How can an antibody hold a protein surface where charged and greasy side chains lie side by side? This site on the heme-degrading monooxygenase HmoA from Trichococcus, built mostly of strands and loops, poses that problem. Burying nonpolar groups is favorable, but burying a charge is costly unless it finds a partner.

Target sequence: MFIQARKLSIARGFSEAAVNKFKTSTLLPQQPGFDSIETYLRSVNKESEEVLVLIKWDTKKDWQNWEKSDVHKAGHRIKKERPEYILGMEMSYYESF

Starting antibody Fv: VH: QVQLQESGAEVMKPGASVKISCKATGYSVYDYWTEWMKQRPGGGLEYIGEIDLKWGLLYYNEKFKGKATFTADTSSNTAYMQLSSLTSEDSAVYYCARQFGKGSYWGQGTTLTVSS VL: DIELTQSPATLSVTPGDSVSLSCRASQSVRIFLHWYQQKSHEPPRLLIKYVKYLESGIPSRFSGSGSGTDFTLSINSVETEDFGMYFCGQTSRDTTTFGGGTKLEIK

Predicted complex (target, then binder):
């Protein structure tokens, strides 16, 4: 199991909208070795919410093939604007042992 | 449909206390914070504070600490604001609101008149 | 507290005119700036959240722009239903604050 974790800082009240953007990718569930996408709300204060998005892959190789794919690269080339209610994003990666 | 229904207008004497209710329909007051605002004649809106039951947040504007107290009852799905030690400066319309995310909704307003 | 200064105080227009309403913050509110409409004897209604995001059910003739300390609400081709008070409000810190309002009235 290989996991790409995204920690999002989100304007208060917008976590559902932000999560829906990640979950409505029609391309990700069809990729070889994609396992699941899971979302968790970690903390809330008056200004912001913190959300963890876990994108799970069967193997690290499957994730690498996605990262190198023409479909994934074309998505980055479109330069989609991040909604302003997404205040920040951190990425981290995990492997099962 | 989401709706916030406030309690009716109040006429109070100086020094008394009043409790304004805000009944929510279409969602649980546990799942969304409730904000409270004051609006005096001629105009401006003032934020009093808010209560978020799910996350245990209870925030008061410093100006209203000691004046306003927020509570909520999930069994009746109602948020409350108590105003204590009333003076003529407390005469205003008071709103409860649920804001942002999946829409913004305001109560109809509760008119409070404090006079001797 | 962050002060919000709205200008002009009153704006008199004919239906069909396009207008811009200004809101200035005493310090940066980043993107935490919202616009509200209030008609007589009604509660405020959210028009625009986070500078530029139109609330559901609000006509597309309303738009917002700006950042940091200087923000604008624009109404393209004012309709008779648009007359009333307009407030900006900010939520970037511990205390939400509102501007004094701009009255949009028929000339």

All structures and binding effects described here come from computation, and none has been measured. Residues are numbered sequentially along each chain, without a standard antibody scheme. Each candidate is compared with the parent sequence, the best design up to that point.

## Light-chain F32->I

What happens when light-chain F32, in CDR-L1, trades its ring for a branched chain in F32->I?

Prediction: The candidate ranks worse. F32 lies against target E47 and L87, whereas the isoleucine variant cannot be placed on the target with confidence. Isoleucine is also hydrophobic, so the loss probably reflects the ring's reach and flat shape.

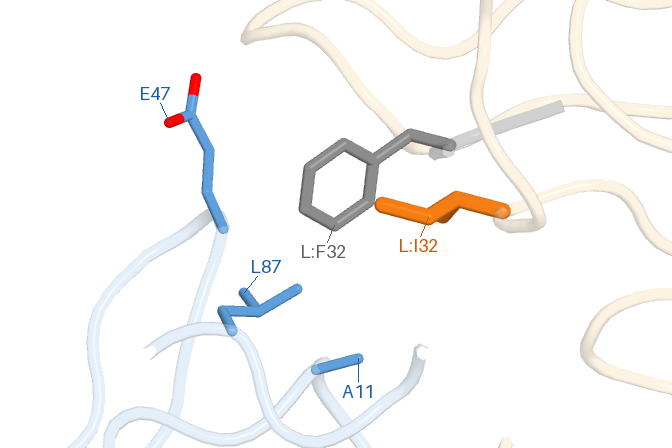
Light-chain F32->I is shown with target A11, E47 and L87, with the old side chain gray, the new one orange and target residues blue. Only one of the repeated predictions is pictured each time, with dashes for its possible hydrogen bonds; the text follows the consensus of the predictions, so the two can differ.

## Light-chain D94->Q

How does light-chain D94->Q, which neutralizes an acid in CDR-L3, affect binding?

Prediction: The antibody is predicted to bind more weakly. D94 only grazes target K46, and the glutamine variant has no reliable bound arrangement. So slight a contact explains little, though the aspartate may attract the lysine from a distance.

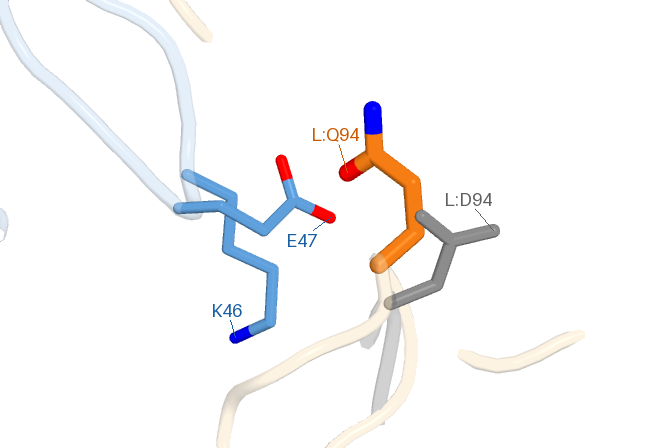
Light-chain D94->Q is shown with target K46 and E47.

## Light-chain F32->T

How does a small polar side chain fare in light-chain F32->T?

Prediction: It ranks far worse, and its position on the target is uncertain. Threonine lacks both the size and much of the nonpolar surface that F32 presents to target E47 and L87. That may be why it costs more than isoleucine.

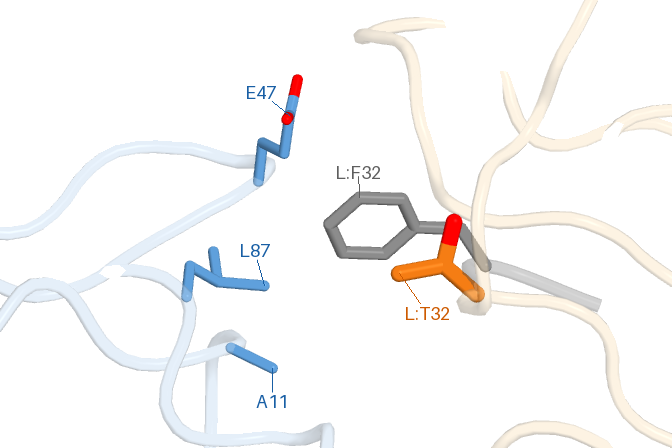
Light-chain F32->T, laid onto the parent's pose, is shown with target A11, E47 and L87.

## Light-chain D94->G

What follows from removing the side chain in light-chain D94->G?

Prediction: This candidate is predicted to bind worse. The faint contact with target K46 gives way to a complex too uncertain to interpret. Glycine and glutamine both remove the negative charge, which suggests a role for it, although aspartate could also be shaping the loop.

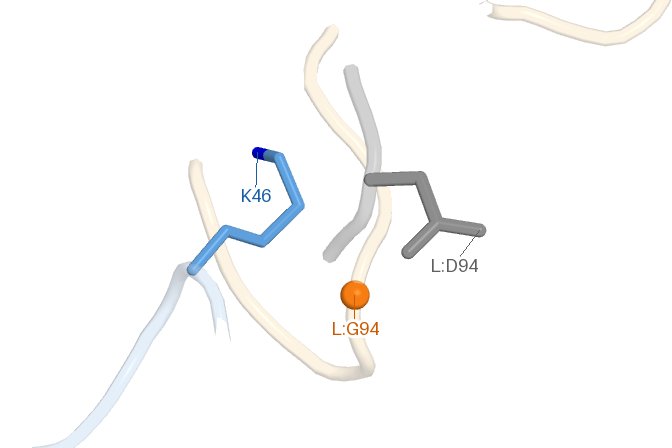
Light-chain D94->G is shown with target K46.

## Light-chain K52->H

What does light-chain K52->H, in CDR-L2, do to the ranking?

Prediction: The ranking is essentially unchanged, and the parent sequence keeps lysine. K52 forms a salt bridge with target E84, and histidine replaces it with a hydrogen bond to the same residue. A polar partner seems sufficient here, even without a full positive charge.

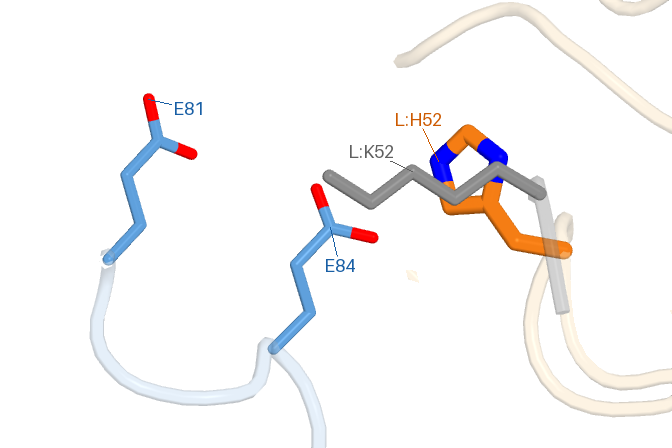
Light-chain K52->H is shown with target E81 and E84.

## Light-chain I31->N

What is the effect of light-chain I31->N, which puts an amide in CDR-L1?

Prediction: The candidate ranks far worse. I31 rests against target E84 and L87, while the asparagine variant yields no dependable complex. Asparagine is similar in size but polar, and probably makes a poor neighbor for the leucine and the glutamate's carbon chain.

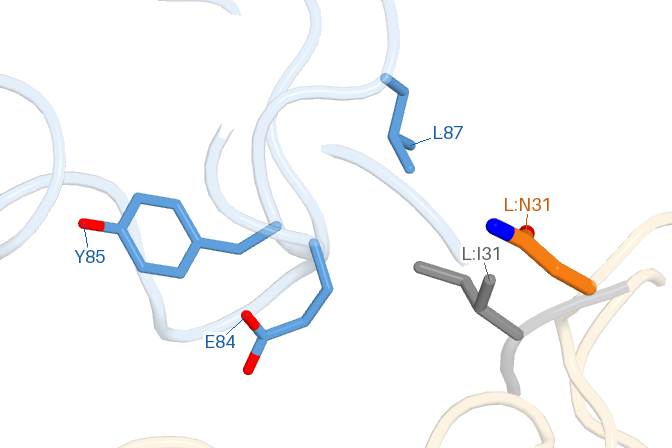
Light-chain I31->N is shown with target E84, Y85 and L87.

## Light-chain S92->G

How does the antibody respond to light-chain S92->G in CDR-L3?

Prediction: It is predicted to bind much more weakly. S92 merely brushes target E47, yet with glycine the binding geometry becomes uncertain. The contacts do not account for so large a loss; added flexibility in the loop is one possibility.

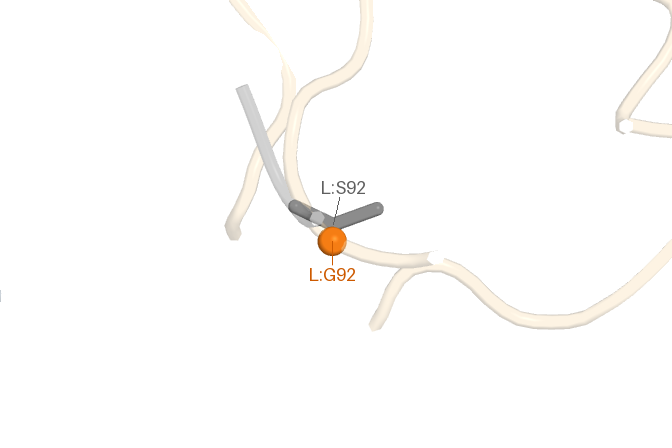
Light-chain S92->G is shown with no target residue near enough to be drawn.

## Heavy-chain W55->I

In CDR-H2, what comes of heavy-chain W55->I?

Prediction: This mutation ranks far worse. W55 spreads across target L41, R42 and S43, and no trustworthy placement emerges with isoleucine. The broad indole ring likely covers this stretch of strand in a way that a compact hydrophobic side chain cannot.

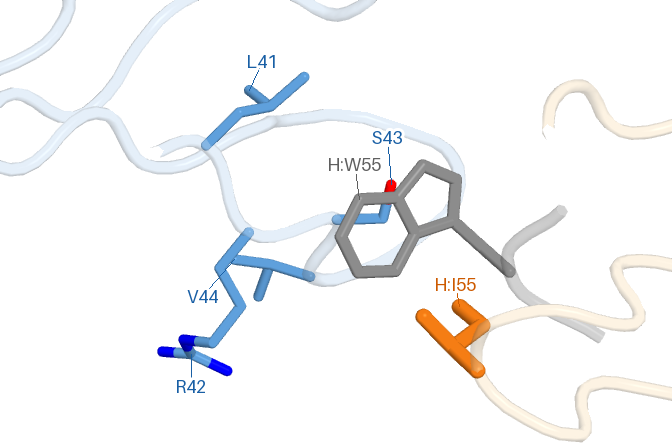
Heavy-chain W55->I is shown with target L41, R42, S43 and V44.

## Light-chain I31->K

Where does a positive charge leave the design in light-chain I31->K?

Prediction: The design is predicted to bind far worse. The contacts of I31 with target E84 and L87 have no clear counterpart, because the variant cannot be positioned reliably. Lysine could in principle pair with E84, but the position appears to value nonpolar packing more.

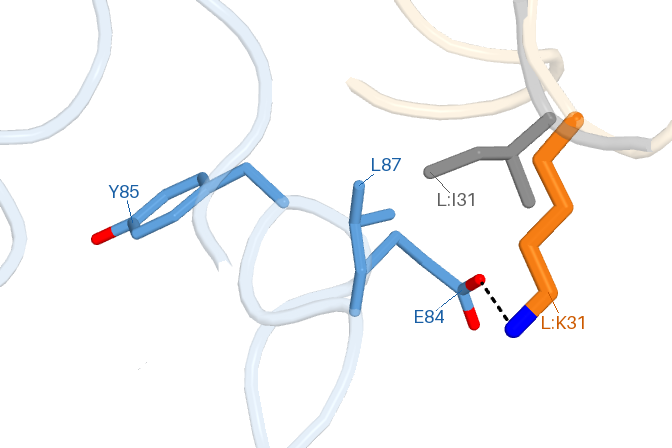
Light-chain I31->K is shown with target E84, Y85 and L87.

## Light-chain I31->S

What about a small hydroxyl side chain, as in light-chain I31->S?

Prediction: Serine ranks far worse and leaves the bound arrangement unresolved. It offers little to replace isoleucine against target E84 and L87. Polar side chains of quite different sizes all fare badly here, pointing to lost hydrophobic contact as the shared cause.

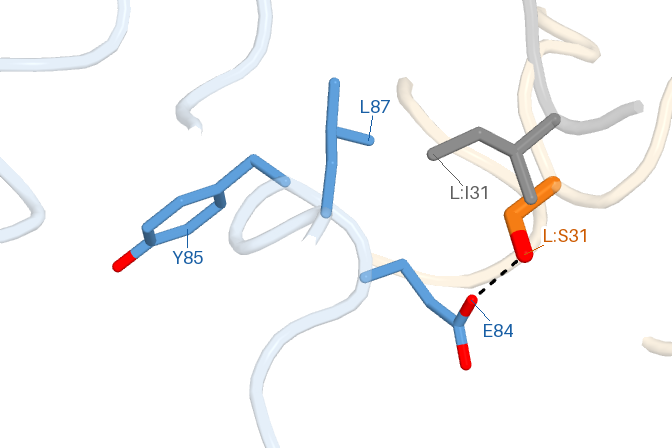
Light-chain I31->S is shown with target E84, Y85 and L87.

## Light-chain K49->T

How does light-chain K49->T, in the framework beside CDR-L2, compare?

Prediction: It is predicted to bind more tightly and becomes the parent sequence. Threonine, like the lysine before it, sits against target F14. Elsewhere, heavy-chain K102 loses its packing against target E16. The contacts show no obvious gain, but a short neutral side chain may be cheaper to bury beside the phenyl ring than a charged one.

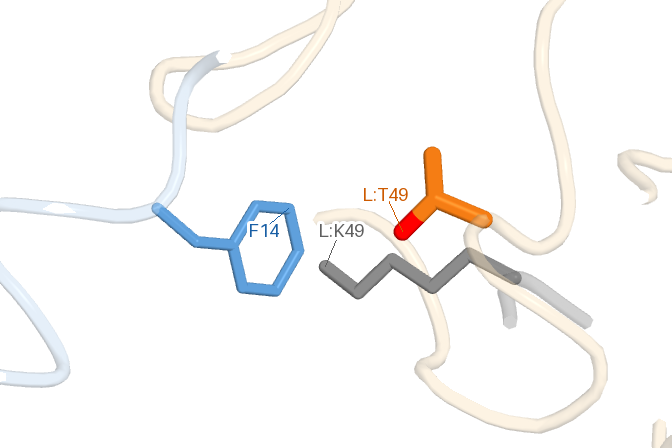
Light-chain K49->T is shown with target F14.

## Light-chain I31->V

With light-chain T49 in place, what does trimming one carbon in light-chain I31->V do?

Prediction: The candidate ranks worse. Both isoleucine and valine touch target E84 in this background. Light-chain Y53 gains contact with E84, but light-chain Y50 loses its hydrogen bond to the backbone of target R12. The smaller side chain may shift the interface, while its nonpolar character could explain why it costs less than the polar replacements.

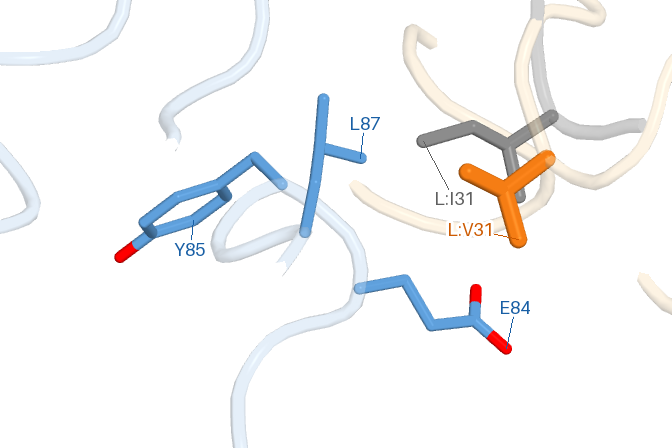
Light-chain I31->V is shown with target E84, Y85 and L87.

## Light-chain T91->R

What results from a long, basic side chain in CDR-L3, through light-chain T91->R?

Prediction: The antibody is predicted to bind much more weakly. T91 makes only marginal contact with target K46, and the arginine variant has no credible docked position. Arginine may crowd the site, repel the lysine, or both.

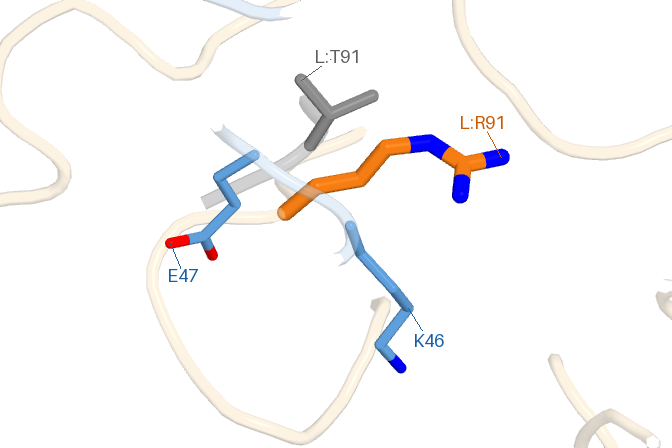
Light-chain T91->R is shown with target K46 and E47.

## Light-chain R30->P

How does light-chain R30->P, in CDR-L1, turn out?

Prediction: It ranks worse. R30 forms a salt bridge with target E47, whereas proline makes no lasting contact with the target. Heavy-chain W55 and L57 newly meet target V44, but this apparently does not repay the lost charge pair or any strain that proline introduces.

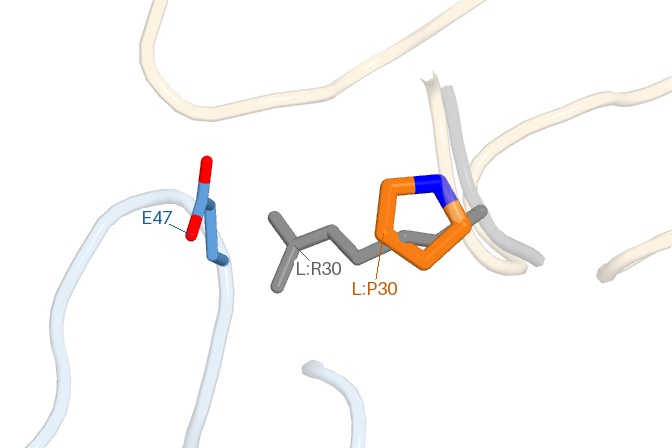
Light-chain R30->P is shown with target E47.

## Heavy-chain D52->L

What happens when heavy-chain D52->L swaps an acid for a hydrophobic residue in CDR-H2?

Prediction: The candidate is predicted to bind better and becomes the parent sequence, keeping light-chain T49. D52 forms a salt bridge with target R12, while leucine only skims target S43. However, heavy-chain E35 now pairs with R12, and heavy-chain W33 gains packing against target N45 and K46. Contact is lost between heavy-chain Y47 and target K46, heavy-chain W55 and target L41, and light-chain T49 and target F14. The benefit probably comes from this rearrangement, since the leucine itself touches so little.

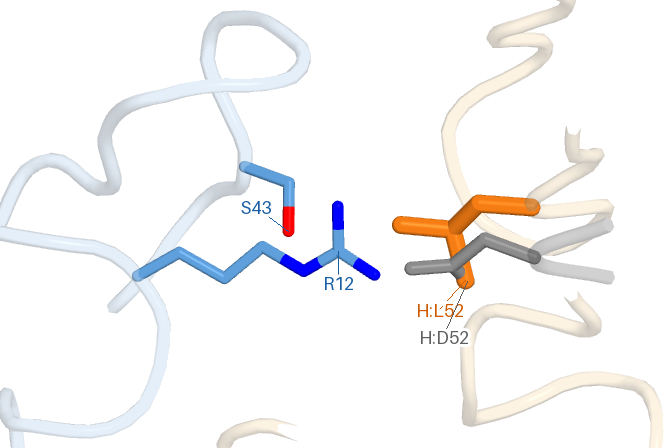
Heavy-chain D52->L is shown with target R12 and S43.

## Light-chain T91->S

What difference does removing a methyl group make in light-chain T91->S?

Prediction: The two rank about equally, so threonine stays. Either residue is in faint contact with target K46 and E47. Heavy-chain Y47 and E50 gain packing against K46, with no evident benefit. Together with the arginine result, this suggests that the position suits a small, neutral side chain.

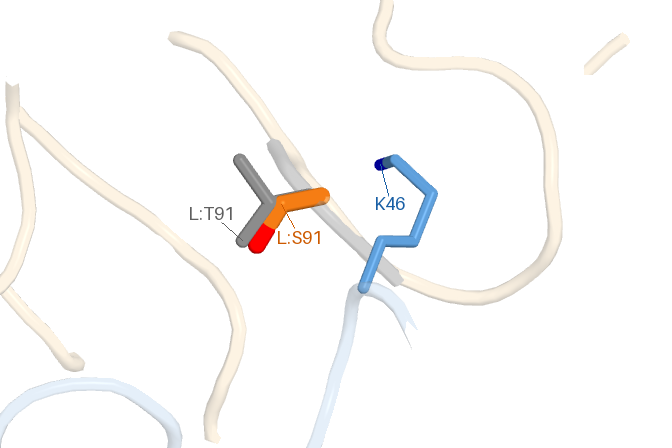
Light-chain T91->S is shown with target K46.

## What the target wants

The best design carries light-chain K49->T and heavy-chain D52->L. It ranks far better than the starting antibody, and its predicted interface is moderately confident.

Final sequence: VH: QVQLQESGAEVMKPGASVKISCKATGYSVYDYWTEWMKQRPGGGLEYIGEILLKWGLLYYNEKFKGKATFTADTSSNTAYMQLSSLTSEDSAVYYCARQFGKGSYWGQGTTLTVSS VL: DIELTQSPATLSVTPGDSVSLSCRASQSVRIFLHWYQQKSHEPPRLLITYVKYLESGIPSRFSGSGSGTDFTLSINSVETEDFGMYFCGQTSRDTTTFGGGTKLEIK

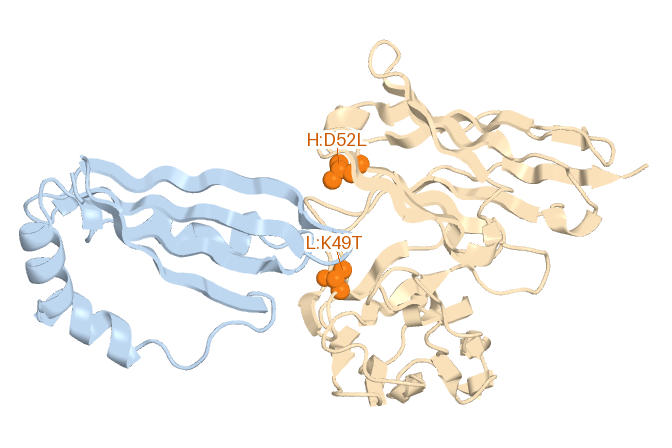
The final complex is shown with the target pale blue, the antibody pale orange and the side chains that differ from the start as orange spheres.

The predictions favor broad aromatic side chains at heavy-chain W55, over target R42 and S43, and light-chain F32, against target E47 and L87. Light-chain position 31 prefers isoleucine, even though its neighbor is the acidic target E84. Light-chain R30 is best kept as a partner for target E47, while light-chain position 52 can meet target E84 with lysine or histidine.

In the final model, target R12 pairs with heavy-chain E35 and E50 and lies against heavy-chain W33 and F100. Target K46 is held by heavy-chain W33, E50 and Y59 and light-chain T96. Light-chain Y50 and Y53 cover target F14, and heavy-chain K102 pairs with target E16. These antibody positions are untested by mutation, so their importance is inferred from contacts alone.

The predictions also favor neutral threonine over lysine at light-chain 49, and leucine over aspartate at heavy-chain 52, where other acids can satisfy target R12. They argue against shrinking the tested aromatics, putting polar residues at light-chain 31, or placing arginine at light-chain 91. Light-chain S92 and D94 are best retained too, because even residues that scarcely meet the target can be costly to replace.